Researcher: The target is a helix-turn-helix protein from Paraburkholderia megapolitana: MSYQELISKALKGRSVNSVAKILGIPQPSLDRYVKGTQIPNYDVAFRMAEEAGVPPGEAFKMLADEAKRRKEEGQKPSFSRCSK
The starting design is an antibody Fv: VH: DVQLQESGPSLVKPSQTLSLTCSVTGDSITSDVWSWIRKFPGNRLEYMGFVISSDNARYNPSLKSRISITRDTSKNQYYLDLNSVTTEDTATYYCANYDGDYWGQGTLVTVSA VL: DIVLTQSPATLSVTPGNSVSLSCRASQSVRKFLHWYQQKSHESPRLLIKYASQSVSGIPSRFSGSGSGTDFTLSINSVETEDFGMYFCQQLLSQISTFGGGTKLEIK

A model of the two together, with the target as the first chain:
């Protein structure tokens, strides 16, 4: 499952504003995750997976793969704002 | 490059709390999901739980409310607390990342009167 | 909970021969299954991730296959250093589970 499929399943016919409230995150943050300009940290990705009905192992794999890809490219991870 | 090391007591008395520390070097603990796993005598492995953030951890239902897994990002450490231990909690305890790439060496904890 | 049943419990093999170890899940875990080796007094060593993905530093004689409920770890031309315990782990459910292990021993 791709990152965009996770986002789509988490939103599924609801507004970004309403889903952001459910996830407990700011709407501008969810907007960036939907656009793909920033990826969420593990905490937010886990909450998205629960809301989407996606197994958490799948969500963690998607983020682990992305973190390894960015590390191999020498980029800093963009998911730096863990709310907790 | 990433290294994990368990530390804590090797002997705990029944009814006490077992407290272990995992020290992580070579990467930030905010960059992964971190687990505690134990191996009983007889080679049975049990996944105890994982921590994602200070307020977000999940635990094996078999441990019910006895377990707490927490982390301290300033020390780059995460912790296991297991309350009300019995001799059945005697095991080798491992810290590991969620995906299993990195494991500590393991620490044997004996629960005995 | 997802139960993983490993078979056989013990497998005796002469070095140089090839073996296959089985792990069967009580319900589908898709490809969310890892294989580990554990020798006495050592921590588990990840051999194969996600059913068939190779791991850096692991000899190519180790390979994994399967999906869903039926998984196999294959060791081509077993070497003396390969003897020990082998465990499968599923990572699909929130709380992961392990199989009971297969002991690989010299025949």
């Amino acid at each position: 499952m791709s990152y965009q499929e996770l986002i789509s399943k988490a939103l599924k016919g609801r507004s970004v504003n309403s889903v952001a409230k459910i996830l407990g995150i700011p709407q501008p943050s969810l907007d960036r995750y939907v656009k793909g300009t920033q990826i969420p940290n593990y905490d937010v990705a886990f909450r998205m997976a629960e809301e989407a009905g996606v197994p958490p192992g799948e969500a963690f794999k998607m983020l682990a793969d992305e973190a390894k890809r960015r590390k191999e490219e020498g980029q800093k991870p963009s998911f730096s704002r863990c709310s907790k | 490059d990433v290294q994990l090391q368990e530390s804590g007591p090797s002997l705990v008395k029944p009814s006490q709390t077992l407290s272990l520390t995992c020290s992580v070097t070579g990467d930030s603990i905010t960059s992964d999901v971190w687990s505690w796993i134990r191996k009983f005598p007889g080679n049975r492995l049990e996944y105890m739980g994982f921590v994602i953030s200070s307020d977000n951890a999940r635990y094996n239902p078999s441990l019910k409310s006895r377990i707490s897994i927490t982390r301290d990002t300033s020390k780059n450490q995460y912790y296991l607390d297991l309350n009300s231990v019995t001799t059945e909690d005697t095991a080798t305890y491992y810290c590991a990342n969620y995906d299993g790439d990195y494991w500590g060496q393991g620490t044997l904890v004996t629960v005995s009167a | 909970d997802i139960v993983l049943t490993q078979s056989p419990a013990t497998l005796s093999v002469t070095p140089g021969n090839s073996v296959s170890l089985s792990c069967r899940a009580s319900q589908s875990v898709r490809k969310f299954l890892h294989w580990y080796q554990q020798k006495s007094h050592e921590s588990p060593r990840l051999l194969i991730k996600y059913a068939s993905q190779s791991v850096s530093g692991i000899p190519s004689r180790f390979s994994g296959s399967g999906s869903g409920t039926d998984f196999t770890l294959s060791i081509n031309s077993v070497e003396t250093e390969d003897f020990g315990m082998y465990f499968c782990q599923q990572l699909l459910s929130q709380i992961s589970t392990f199989g009971g292990g297969t002991k690989l021993e010299i025949k």
How does it sit?

Modeller: Its heavy chain (HC) and light chain (LC), each numbered sequentially, meet a mostly helical surface. HC V33, F50, I52 and Y98 cover the target's aromatic patch of Y42, F46 and F60. HC S53 and N56 hydrogen-bond to target D43, while HC R58 and LC R30 form salt bridges with target E50 and E58, respectively. LC F32, Y50, L92 and Q94 lie along the target stretch from P55 to K61. All structures and binding effects here are computed estimates that experiments would have to confirm.

Researcher: What does HC R58M do?

Modeller: It scores far below the parent, meaning the best design so far, and gives no reliable pose. The CDR-H2 arginine rests on target F46 and pairs with E50. Methionine is long and flexible but uncharged, so losing the salt bridge is a likely cause.

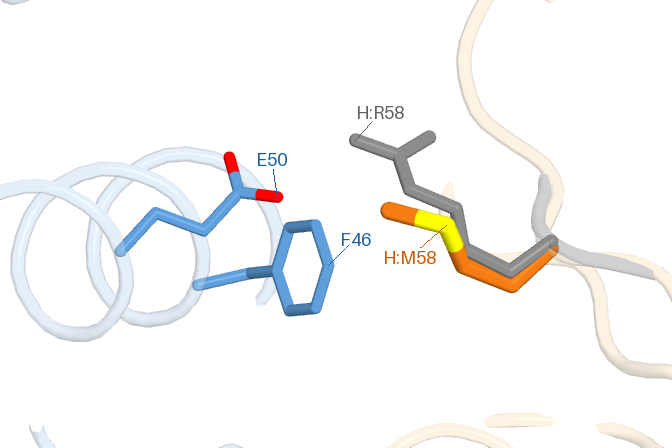
HC R58M overlaid on the parent's pose by target F46 and E50, with the old side chain gray, the new one orange and the target blue. Each close-up shows one of several predicted models, with close polar atoms joined by dashes; some don't hold up in repeat predictions, and the text doesn't count them.

Researcher: And HC D27Y/D55Y?

Modeller: That candidate is about level with the parent, which stays. Position 27 has no steady contact either way. In CDR-H2, D55 touches target K84 and tyrosine does not, suggesting that this contact matters little.

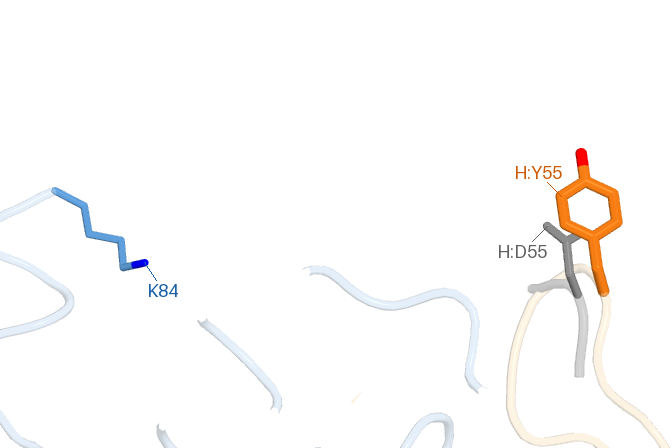
HC D55Y beside target K84.

Researcher: How about LC F32Y/L92V?

Modeller: It scores below the parent. F32, in CDR-L1, lies against target G57, E58 and K61, but tyrosine keeps only E58. In CDR-L3, the shorter valine merely grazes target P55 and P56, where leucine packs against P55. The pose shifts, and HC I52 loses target F60. Either mutation could be responsible.

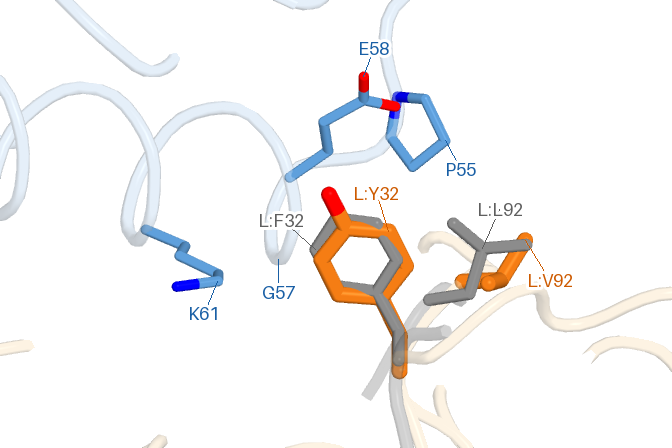
LC F32Y/L92V with target P55, G57, E58 and K61.

Researcher: What about HC D27S with LC F32G?

Modeller: The pair falls far below the parent, with no dependable pose. HC D27 has no steady contact to lose, so the likelier cause is removing the LC ring that covers target G57, E58 and K61.

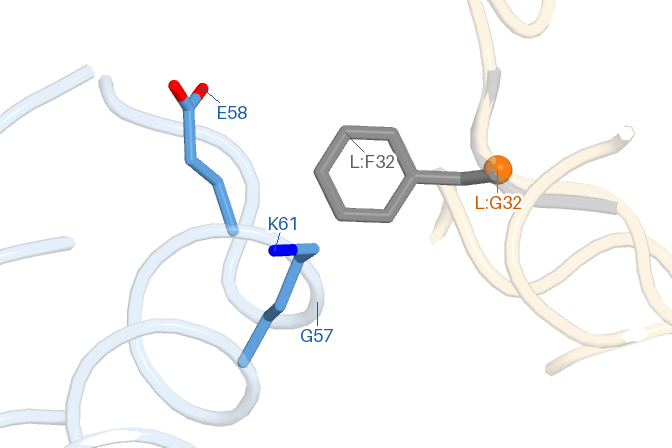
LC F32G overlaid on the parent's pose by target G57, E58 and K61.

Researcher: How does HC R58F fare?

Modeller: Far below the parent, and its placement is uncertain. A ring could in principle stack on target F46, but it cannot pair with E50. As with methionine, hydrophobic bulk seems a poor substitute for the charge.

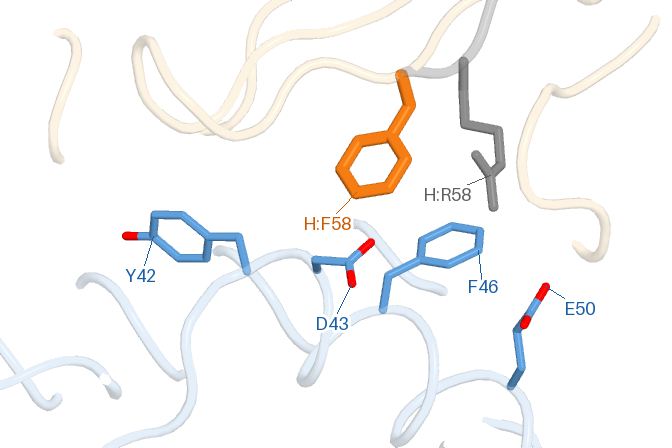
HC R58F near target Y42, D43, F46 and E50.

Researcher: And HC S53N with LC R30K?

Modeller: The score hardly moves, so the parent stays. Asparagine in CDR-H2 only brushes target D43, losing serine's hydrogen bond. Lysine in CDR-L1 keeps the salt bridge to target E58 and also packs against it, so either positive side chain appears to serve.

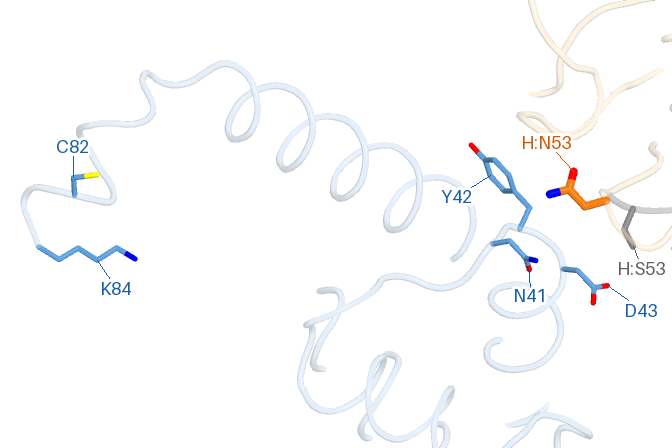
HC S53N near target N41, Y42, D43, C82 and K84.

Researcher: What happens with HC Y98F/D101S, in CDR-H3?

Modeller: This candidate scores above the parent and replaces it. Without its hydroxyl, the ring at 98 goes from target G57 and F60 to Y42 and F60. Position 101 sheds a charge but has no steady contact before or after. LC L92 gains a backbone-to-backbone hydrogen bond with target G57, while HC I52 loses F60. A less polar ring may suit the aromatic patch, though neither mutation is tested alone.

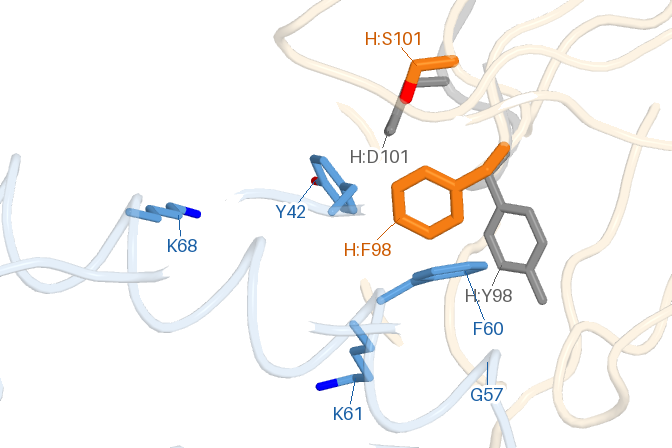
HC Y98F/D101S with target Y42, G57, F60, K61 and K68.

Researcher: How about LC F32W/Y50A?

Modeller: It lands far below the new parent, without a trustworthy pose. Both original rings touch target K61, whose long hydrocarbon stem suits aromatic packing. Enlarging one ring while removing the other, in CDR-L2, may undo that fit.

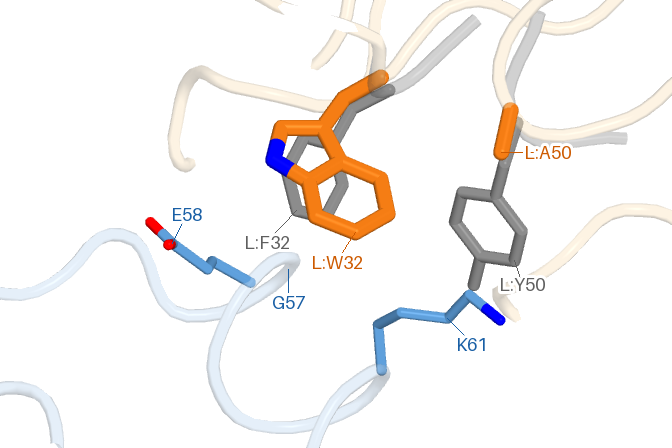
LC F32W/Y50A near target G57, E58 and K61.

Researcher: And HC S53N/S101A?

Modeller: That scores below the parent. Serine 53 sits against target D43, whereas asparagine only skims N41, Y42 and D43. Position 101 still makes no steady contact. Since the earlier S53N candidate holds level, the contacts don't settle which mutation costs more.

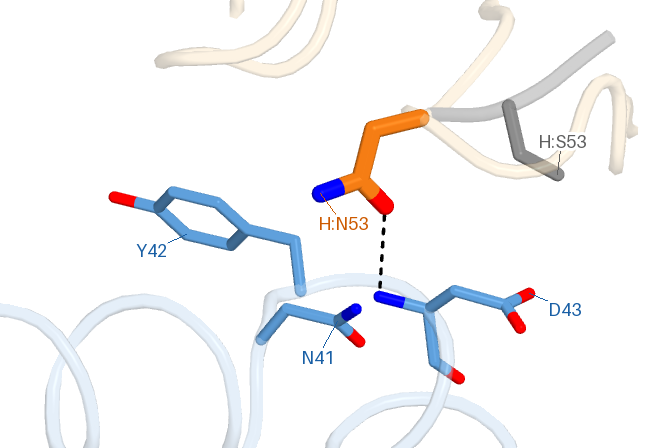
HC S53N beside target N41, Y42 and D43.

Researcher: What of HC S53Y with LC F32R?

Modeller: It scores far below the parent, and no convincing pose emerges. Tyrosine may crowd target D43, while arginine replaces a flat ring with a positive charge near target K61. The two effects can't be separated.

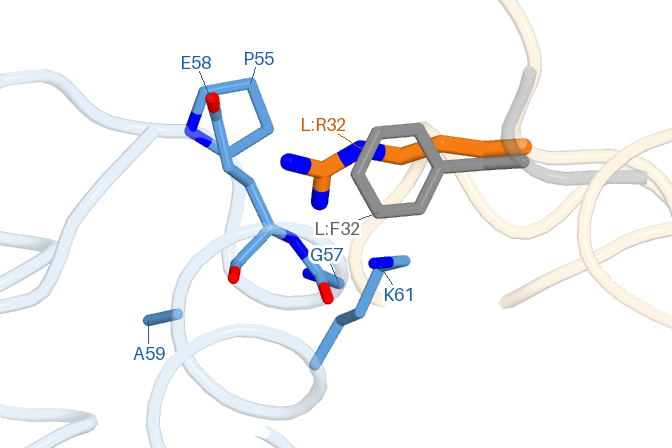
LC F32R overlaid on the parent's pose by target P55, G57, E58, A59 and K61.

Researcher: What does HC D99F do?

Modeller: It scores above the parent and is carried forward. The CDR-H3 aspartate has no steady contact, but phenylalanine packs against target Y42, F60 and A64, and HC I52 regains F60. This mutation alone accounts for the gain, probably by covering hydrophobic surface that a carboxylate suits poorly.

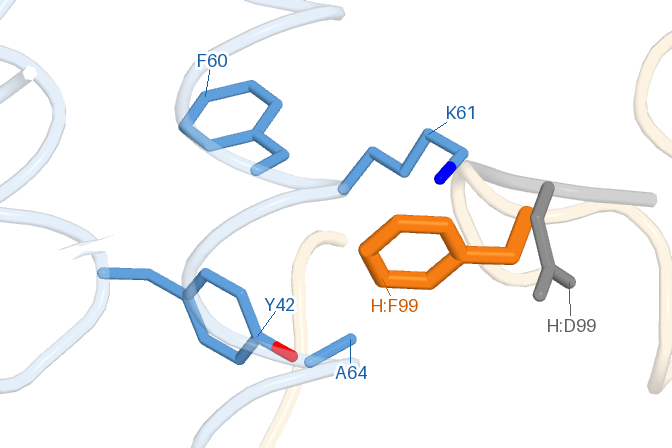
HC D99F with target Y42, F60, K61 and A64.

Researcher: And HC F98K with LC Y50R?

Modeller: The candidate drops far below the parent, with no reliable pose. In this parent, HC F98 lies on target G57 and F60, and LC Y50 on K61. Lysine would put a charge on a nonpolar patch, and arginine could repel K61, so either may hurt.

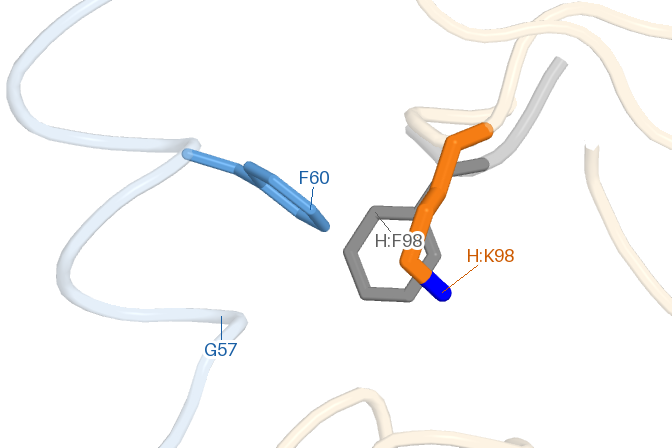
HC F98K near target G57 and F60.

Researcher: How does LC F32W/L92T compare?

Modeller: It comes in below the parent. Tryptophan keeps the contacts with target G57, E58 and K61, but threonine scarcely reaches P55, and HC S53 loses its packing on target D43. That points tentatively to the shorter side chain at 92. It also suggests that tryptophan can fit, casting suspicion on Y50A in the earlier pair.

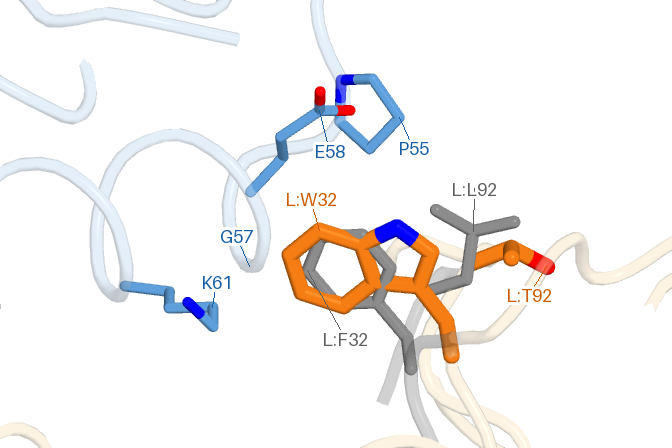
LC F32W/L92T with target P55, G57, E58 and K61.

Researcher: What about HC S53N/F99S?

Modeller: Far below the parent. Asparagine 53 does hydrogen-bond to target D43 here, but serine 99 gives up the packing on Y42, F60 and A64. Given what that ring adds by itself, its loss is the likely cause.

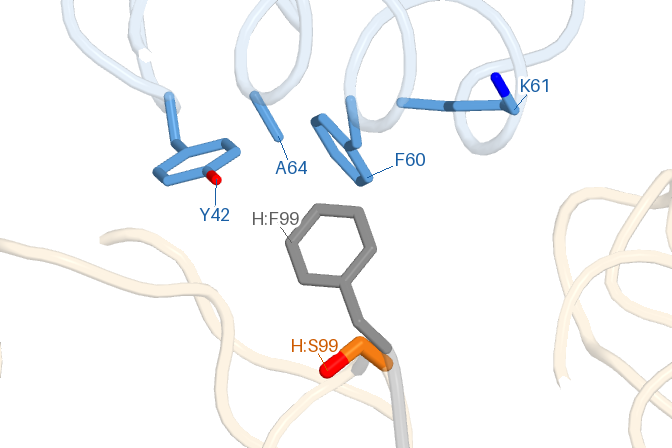
HC F99S near target Y42, F60, K61 and A64.

Researcher: And HC S53Y/R58S?

Modeller: This one scores far below the parent and cannot be placed with confidence. Serine 58 is too short to replace arginine against target F46 and E50, and tyrosine 53 brings bulk beside D43. Other replacements of R58 fare as poorly alone, so the tyrosine's share is unclear.

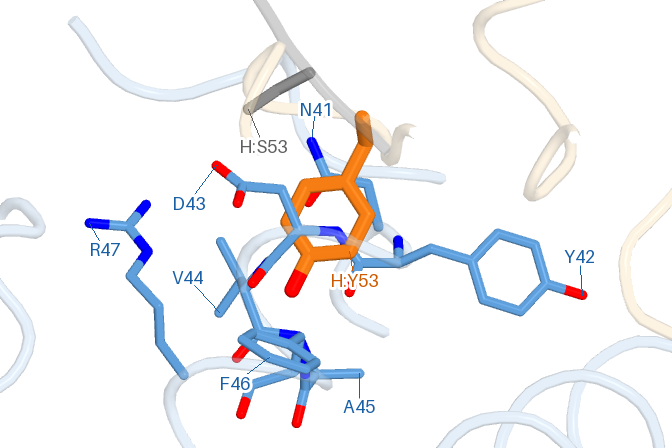
HC S53Y overlaid on the parent's pose by target N41 through R47.

Researcher: How about LC Y50W?

Modeller: It roughly ties with the parent, which is kept. Tryptophan rests on target K61 just as tyrosine does, so the larger ring seems tolerated without adding anything.

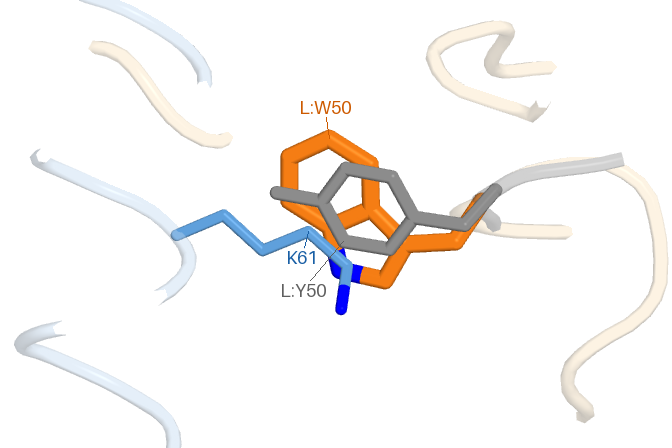
LC Y50W beside target K61.

Researcher: What happens with HC S31W and LC L92V?

Modeller: They score below the parent. HC S31, in CDR-H1, only grazes target Y42, and tryptophan instead packs on R81. LC V92 loosens the contact with target P55, and HC S53 loses its packing on D43. Every candidate that shortens L92 scores lower, though always alongside another mutation.

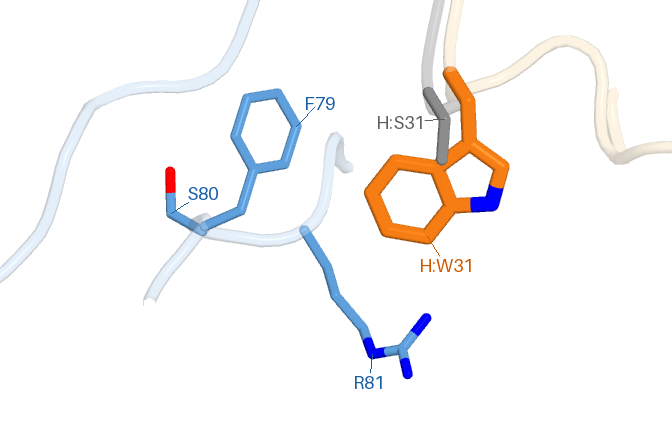
HC S31W near target F79, S80 and R81.

Researcher: And HC F50L with LC Q94S?

Modeller: This pair scores above the parent and takes its place. HC F50, in CDR-H2, touches target F46 and F60, whereas leucine has no steady contact. In CDR-L3, serine packs on target P56 as glutamine does. Smaller side chains might ease crowding, but the contacts don't explain the gain or assign it to either mutation.

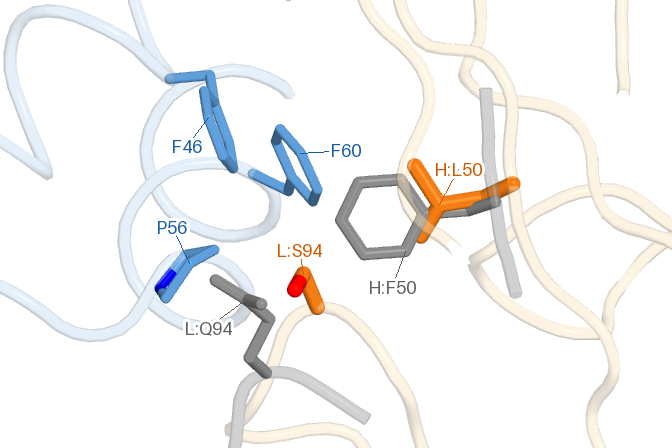
HC F50L and LC Q94S with target F46, P56 and F60.

Researcher: Which design is best overall?

Modeller: That last candidate, carrying HC F50L/Y98F/D99F/D101S and LC Q94S. It scores far above the start, with a confidently predicted interface: VH: DVQLQESGPSLVKPSQTLSLTCSVTGDSITSDVWSWIRKFPGNRLEYMGLVISSDNARYNPSLKSRISITRDTSKNQYYLDLNSVTTEDTATYYCANFFGSYWGQGTLVTVSA VL: DIVLTQSPATLSVTPGNSVSLSCRASQSVRKFLHWYQQKSHESPRLLIKYASQSVSGIPSRFSGSGSGTDFTLSINSVETEDFGMYFCQQLLSSISTFGGGTKLEIK

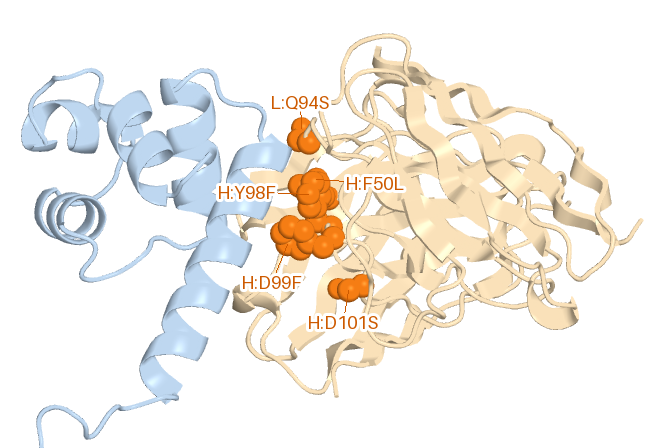
The final complex, with the target pale blue, the binder pale orange and side chains that differ from the start as orange spheres.

Researcher: So what does this target want from a binder?

Modeller: The predictions favor hydrophobic cover for target Y42, F60 and A64, supplied by phenylalanines at HC 98 and 99 alongside HC V33 and I52. Around that patch they favor arginine at HC 58 for target F46 and E50, small polar residues at HC 53 and 56 for D43, and a positive charge at LC 30 for E58. On the neighboring stretch, they favor phenylalanine at LC 32, an aromatic ring at LC 50 for target K61, and leucine at LC 92 for P55.

The clearest thing to avoid is replacing HC R58. Paired mutations also argue, less directly, against stripping the rings at HC 98 and 99 or LC 32 and 50, swapping them for charges, putting bulk at HC 53, or shortening LC L92.